User: What surface of VP5 does this nanobody cover?

Target sequence: MKNIYAIRDLKTNYGNPVCDINDDAAKRGFMMAVEYGQNELSKMPQDFELVKIGTFDEDTGEIVPCVMEIIITGFECLRLISREENSNAEK

Starting nanobody: QVQLQESGGGSVQPGGSLTLSCAASGYTDLIDSMGWFRQAPGKENEGVAAIIVSDGSTTYADSVKGRFTISRDNAKDTVYLRMNSLKPEDTAIYYCASLFYLPLLDESIDYWGQGTQVTVSS

Structure prediction before any mutation:
């Protein structure tokens, strides 16, 4: 069983859905894209959210939609990245 | 944050050996491949060796085949470049690089180390 995630652009639509094993794995990918990407997500993270939209059963191929759940916002990613940078600078 | 910690560079005589290492930290579960590039004075960057994380397959530049070996310690997220039979033309700054794949964006991101000098001269 895998979860289905997408990047939601608050000003337009959803990006292509992708399966991942859990929320923490999807968050790492999203956070890396915010921190190191060279696209609108990295330039304007406040316009984007990582969302869960369903599940995928690898054994049956069944897709079950869920009530959309915001996993992390682009704004929260910026806050976490800023906190990490300050912690590293103190060392 | 991503970090690539390179070590093992230095000076050796022709025919000597060196082993470079590159320890990766930050987002290491997203690394698709790791490898080494080099830049000699007055020349363009040249790919030297690469290893794909998923299956361990390797590639080498023709100029180093049979002399250089790339390997990876999955438990330590570290790649090594064993350089044997070194020649003066191997003198260069060697850069470790990691390629990350982000499925949600269908995008690859590369990150480069600061480089380590290898000098082969008598």
């Amino acid at each position: 069983m895998k979860n289905i995630y997408a990047i939601r652009d608050l000003k337009t639509n959803y990006g292509n859905p992708v399966c991942d094993i859990n929320d923490d794995a999807a968050k790492r990918g999203f956070m890396m894209a915010v921190e190191y990407g060279q696209n609108e997500l990295s330039k304007m993270p406040q316009d984007f959210e990582l969302v869960k939209i369903g599940t995928f059963d690898e054994d049956t191929g069944e897709i079950v939609p869920c009530v959309m759940e915001i996993i992390i916002t682009g704004f929260e990613c910026l806050r976490l990245i800023s906190r990490e940078e300050n912690s590293n600078a103190e060392k | 944050q991503v970090q690539l910690q390179e070590s093992g560079g230095g000076s050796v005589q022709p025919g000597g050996s060196l082993t470079l290492s590159c320890a990766a930290s930050g987002y290491t579960d997203l690394i698709d491949s790791m490898g080494w590039f080099r830049q000699a004075p007055g020349k363009e960057n040249e790919g030297v060796a690469a290893i794909i994380v998923s299956d361990g397959s390797t590639t080498y530049a023709d100029s180093v085949k049979g002399r250089f070996t790339i390997s990876r310690d999955n438990a330590k997220d570290t790649v090594y470049l064993r350089m044997n039979s070194l020649k003066p033309e191997d003198t260069a700054i060697y850069y470790c690089a990691s390629l990350f794949y982000l499925p949600l964006l269908d995008e690859s991101i590369d990150y480069w180390g600061q480089g380590t000098q290898v000098t082969v001269s008598s």

Model: It covers a helical face, from VP5's R28 to Y36, plus the following loop and neighbouring strands. The binder's CDR1 lies against the helix, while CDR3 spans helix, loop and strands. Numbering is sequential along each chain, not an antibody scheme. All structures and binding effects here are model predictions, so experiments might show something different.

User: What do F100T, L104H and L105M do in the binder?

Model: Their predicted effect is strongly negative. In the starting CDR3, F100 touches VP5's M32, L104 sits among Y5, A6, I7, V18 and L50, and L105 meets I7, A33 and L41. The mutant cannot be placed reliably. Polar threonine and histidine probably suit these greasy surfaces poorly.

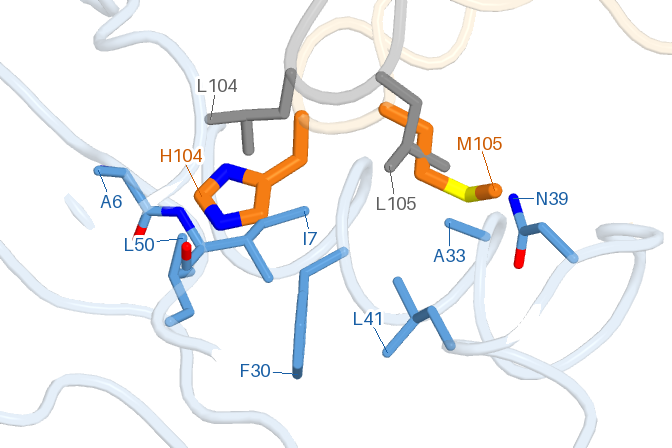
L104H and L105M overlaid on the earlier pose, with old side chains gray, new ones orange, and target residues including I7, A33 and L50 blue. In every panel, a dashed line is a polar contact in that particular model; only those that persist from model to model count as bonds in the text.

User: And Y27G, L104F and I109N?

Model: This mutant badly underperforms the start in silico, with no dependable pose. Y27 in CDR1 normally rests on VP5's R28, M31, M32 and Y36 and hydrogen-bonds to E35, which glycine cannot reproduce. Asparagine may also weaken I109's packing on target Y36, and phenylalanine may crowd the strands.

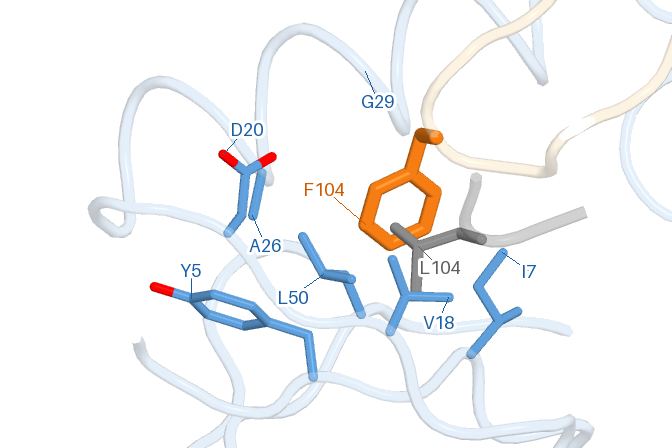
L104F near target Y5, I7, V18 and L50.

User: What about D29E, E107Q and Y111R?

Model: The predicted effect is positive, and this becomes the working design. The longer E29 keeps the salt bridge to VP5's R28, neutral Q107 trades a hydrogen bond to N39 for one to G37's backbone, and R111 still lies against Y36. Elsewhere, binder Q1's backbone bonds to target E35, and binder Y27 to M31's backbone. No single substitution can be credited.

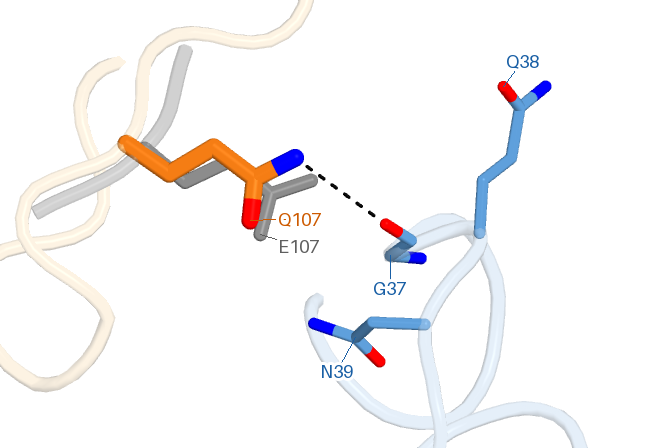
E107Q beside target G37, Q38 and N39.

User: How do Y27E, F100L and R111K fare?

Model: They heavily underperform the working design in silico, leaving the pose uncertain. Two rings that cover VP5's M32 are gone, and glutamate may repel target E35. Lysine also lacks arginine's flat end for lying against target Y36.

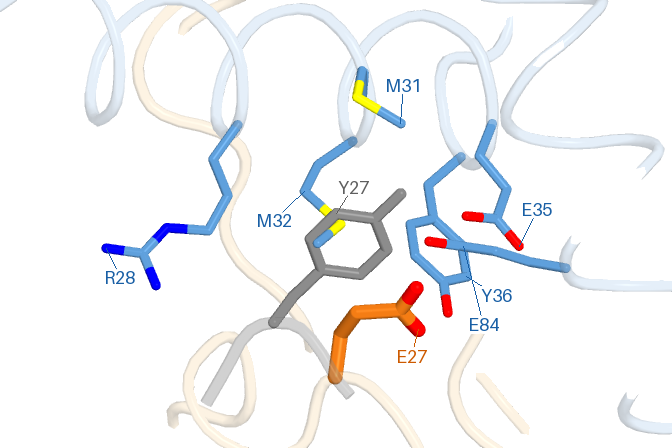
Y27E near target R28, M32, E35 and Y36.

User: F100V with L105I?

Model: The predicted effect is sharply negative, and no clear pose emerges. Both new residues are hydrophobic, so shape may matter: valine reaches less far toward VP5's M32, and isoleucine branches earlier than the leucine touching I7 and A33.

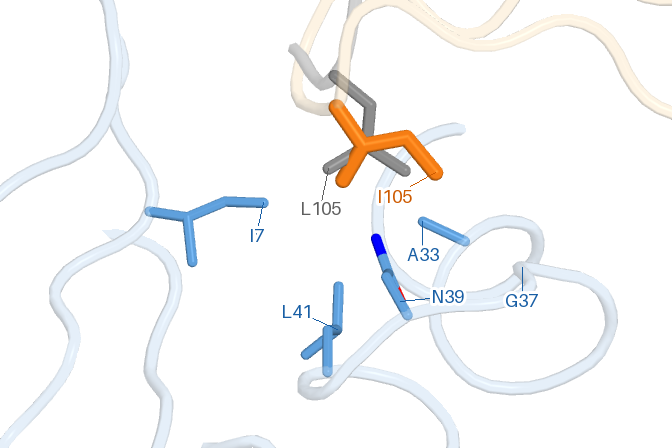
L105I near target I7, A33 and L41.

User: What happens with F100Y, P103K and D110I?

Model: This mutant outperforms the working design in silico and replaces it. Where proline only touches VP5's V18, K103 forms a salt bridge with D20 and a hydrogen bond to C19's backbone, a plausible source of the gain. Y100 stays on target M32, and position 110 has no lasting contact either way. Binder Q1 loses its bond to E35 and touches E84.

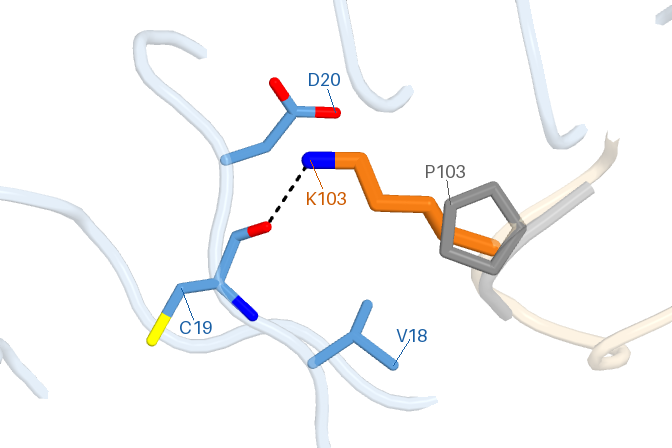
P103K beside target V18, C19 and D20.

User: Y27T and R111H?

Model: Their predicted effect is very negative, with no trustworthy placement. Threonine seems too short to span the target helix and reach E35 as tyrosine does, and histidine may not reproduce R111's contact with VP5's Y36.

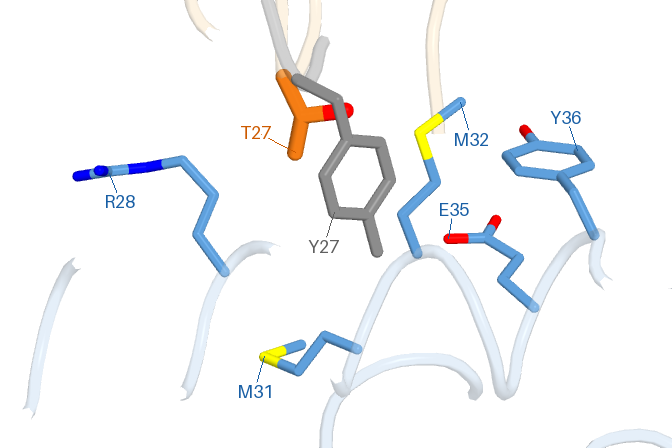
Y27T overlaid on the earlier pose, near target M31, M32 and E35.

User: How about Y27V, K103R and Q107M?

Model: The mutant underperforms by a wide margin in silico, and its pose is unresolved. Valine and methionine cannot supply the side-chain hydrogen bonds made to VP5's E35 and G37. Arginine keeps the charge facing target D20, but its own effect is unknown.

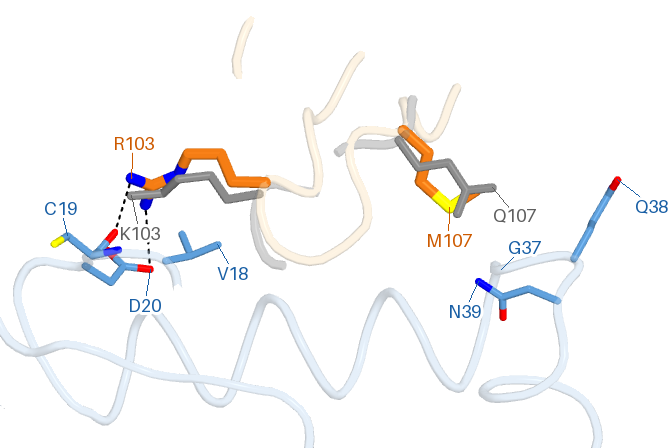
K103R and Q107M with target C19, D20 and G37.

User: What of Y100F, L102D and L104Y?

Model: The predicted effect is strongly negative, without a reliable pose. L102 normally lies on VP5's M32 and A33, where burying aspartate's charge is probably costly. Tyrosine may be too bulky for L104's site on the strands, while position 100 loses only a hydroxyl.

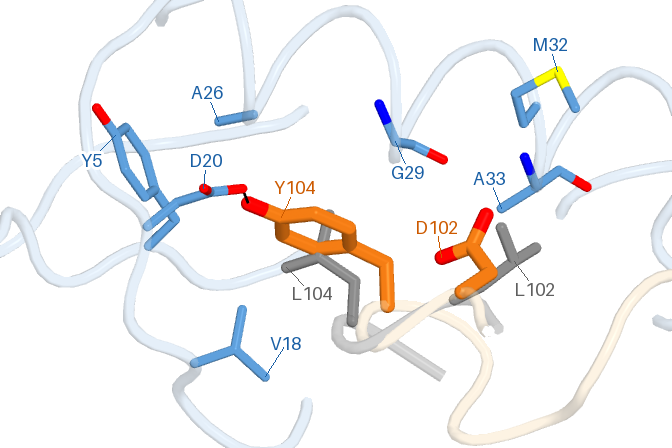
L104Y and L102D near target Y5, V18, M32 and A33.

User: And L99I, Y100F and Q107E?

Model: The predicted effect is roughly neutral, so the working design stays. F100 still covers VP5's M32, suggesting the hydroxyl is dispensable. E107 bonds to target N39 instead of G37, and position 99 has no persistent contact. Binder Q1 and L105 regain contacts with E35 and L41, without net benefit.

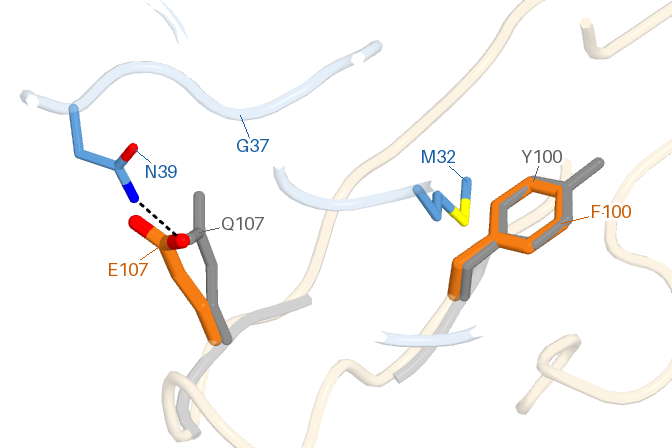
Q107E and Y100F with target M32, G37 and N39.

User: Y27H, L30I and Y100L?

Model: In silico this mutant underperforms severely and cannot be positioned with confidence. All three original residues touch VP5's M32, with Y27 and L30 also meeting R28. Smaller or differently branched side chains may loosen that cluster.

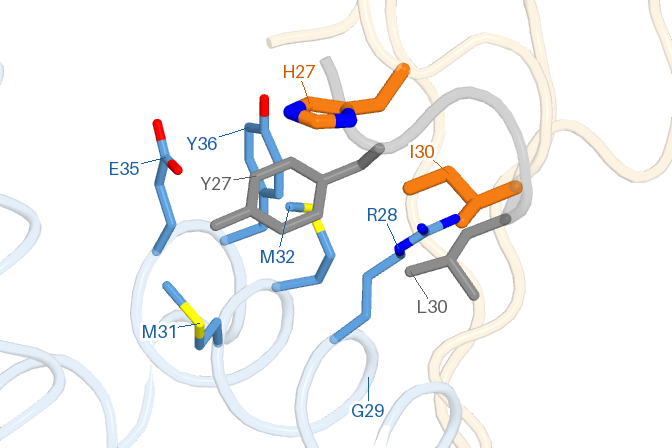
Y27H and L30I near target R28, M32 and E35.

User: What do Y27F, I109Y and R111W give?

Model: A large negative predicted effect, and no settled pose. Phenylalanine lacks the hydroxyl for bonding to VP5's E35. Equally, two bulky rings may overcrowd target Y36, where I109 and R111 normally sit.

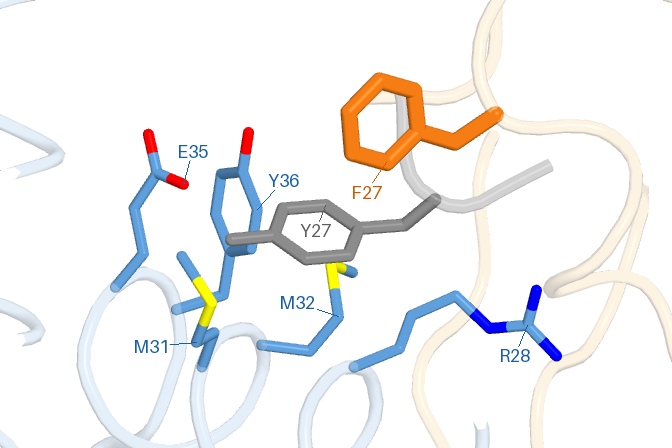
Y27F near target M32, E35 and Y36.

User: Y27E, E29A and Q107N?

Model: These greatly underperform in silico, with placement uncertain. The mutant gives up Y27's ring on the helix and E29's salt bridge to VP5's R28, and the shorter asparagine may miss G37's backbone.

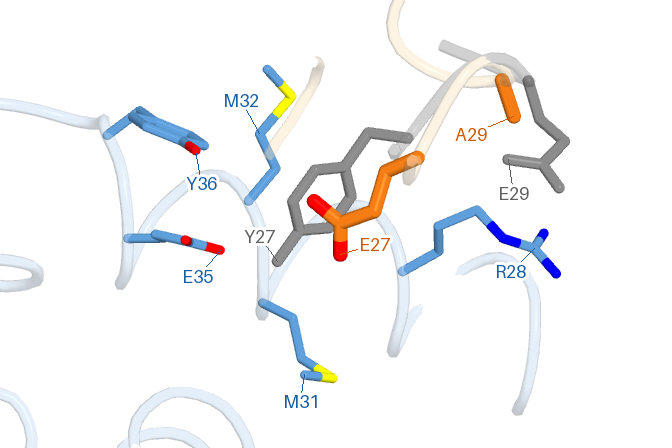
Y27E and E29A overlaid on the earlier pose, near target R28, M32 and E35.

User: How do Y27W, L104F and I109T compare?

Model: Their predicted effect is heavily negative, and the pose is unclear. Larger side chains may not fit where Y27 meets the helix and L104 meets the strands, while threonine offers VP5's Y36 less hydrophobic surface than isoleucine.

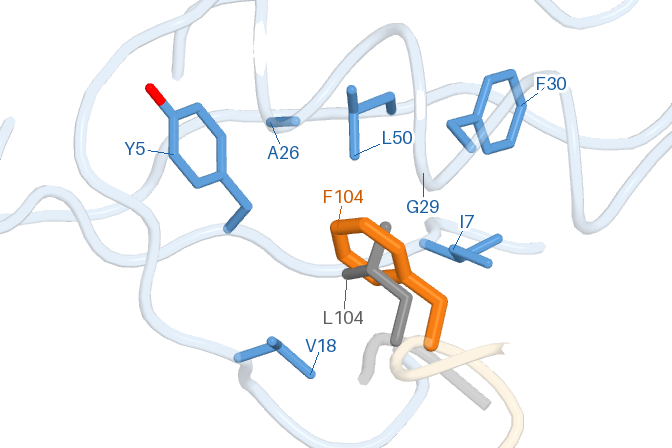
L104F among target I7, V18, F30 and L50.

User: What about L105I and S108Y?

Model: The pair outperforms the working design in silico and is carried forward. The contacts do not readily explain why: I105 keeps VP5's A33 but loses I7, and neither S108 nor Y108 touches the target consistently. Nearby, binder K103 gains V18 and Q107 bonds to Q38's backbone, while L104 loses Y5 and Q1 loses E84. Since L105I is tolerated here, F100V looks the likelier cause of their earlier joint loss, though the backgrounds differ.

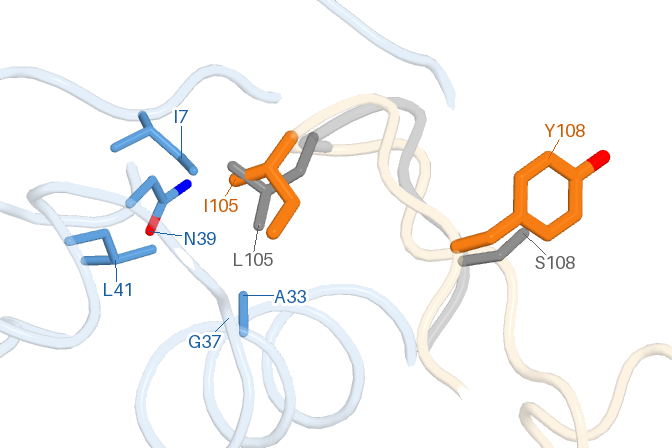
L105I and S108Y with target I7, A33, N39 and L41.

User: And Y27S with R111F?

Model: The predicted effect is strongly negative. Serine retains only VP5's M32, losing the contacts with R28, M31 and Y36 and the hydrogen bonds to E35 and M31's backbone. F111 still meets target Y36, and binder V2 gains M32, so the loss probably stems from Y27S.

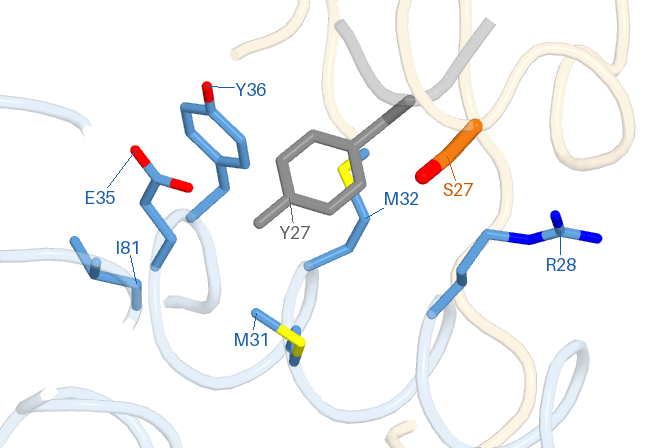
Y27S near target R28, M31, M32, E35 and Y36.

User: Which design is best overall?

Model: The one carrying D29E, F100Y, P103K, L105I, E107Q, S108Y, D110I and Y111R. It far outperforms the start in silico, with a confidently predicted interface.

Final nanobody: QVQLQESGGGSVQPGGSLTLSCAASGYTELIDSMGWFRQAPGKENEGVAAIIVSDGSTTYADSVKGRFTISRDNAKDTVYLRMNSLKPEDTAIYYCASLYYLKLIDQYIIRWGQGTQVTVSS

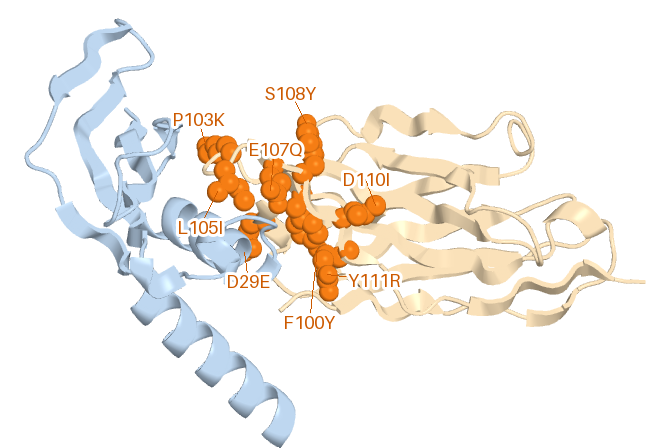
The whole final complex, with VP5 pale blue, the binder pale orange and substituted side chains as orange spheres.

User: What does VP5 want from a binder?

Model: On the helix, the predictions favor tyrosine at binder position 27, packing broadly and bonding to target E35, and an aromatic ring at 100 over M32. Every mutant losing either fares far worse, though always alongside other substitutions. They also favor aliphatic side chains at binder positions 30, 102 and 105 around M32 and A33, leucine at 104 against the strands, and isoleucine at 109, joining binder V2 and R111 around target Y36.

Around that core, the favored designs place an acid at 29 opposite VP5's R28, lysine at 103 opposite D20, and glutamine at 107 by the loop backbone. The predictions argue against replacing Y27, removing the ring at 100, putting rings at 104, or introducing polar side chains at 102 or 109.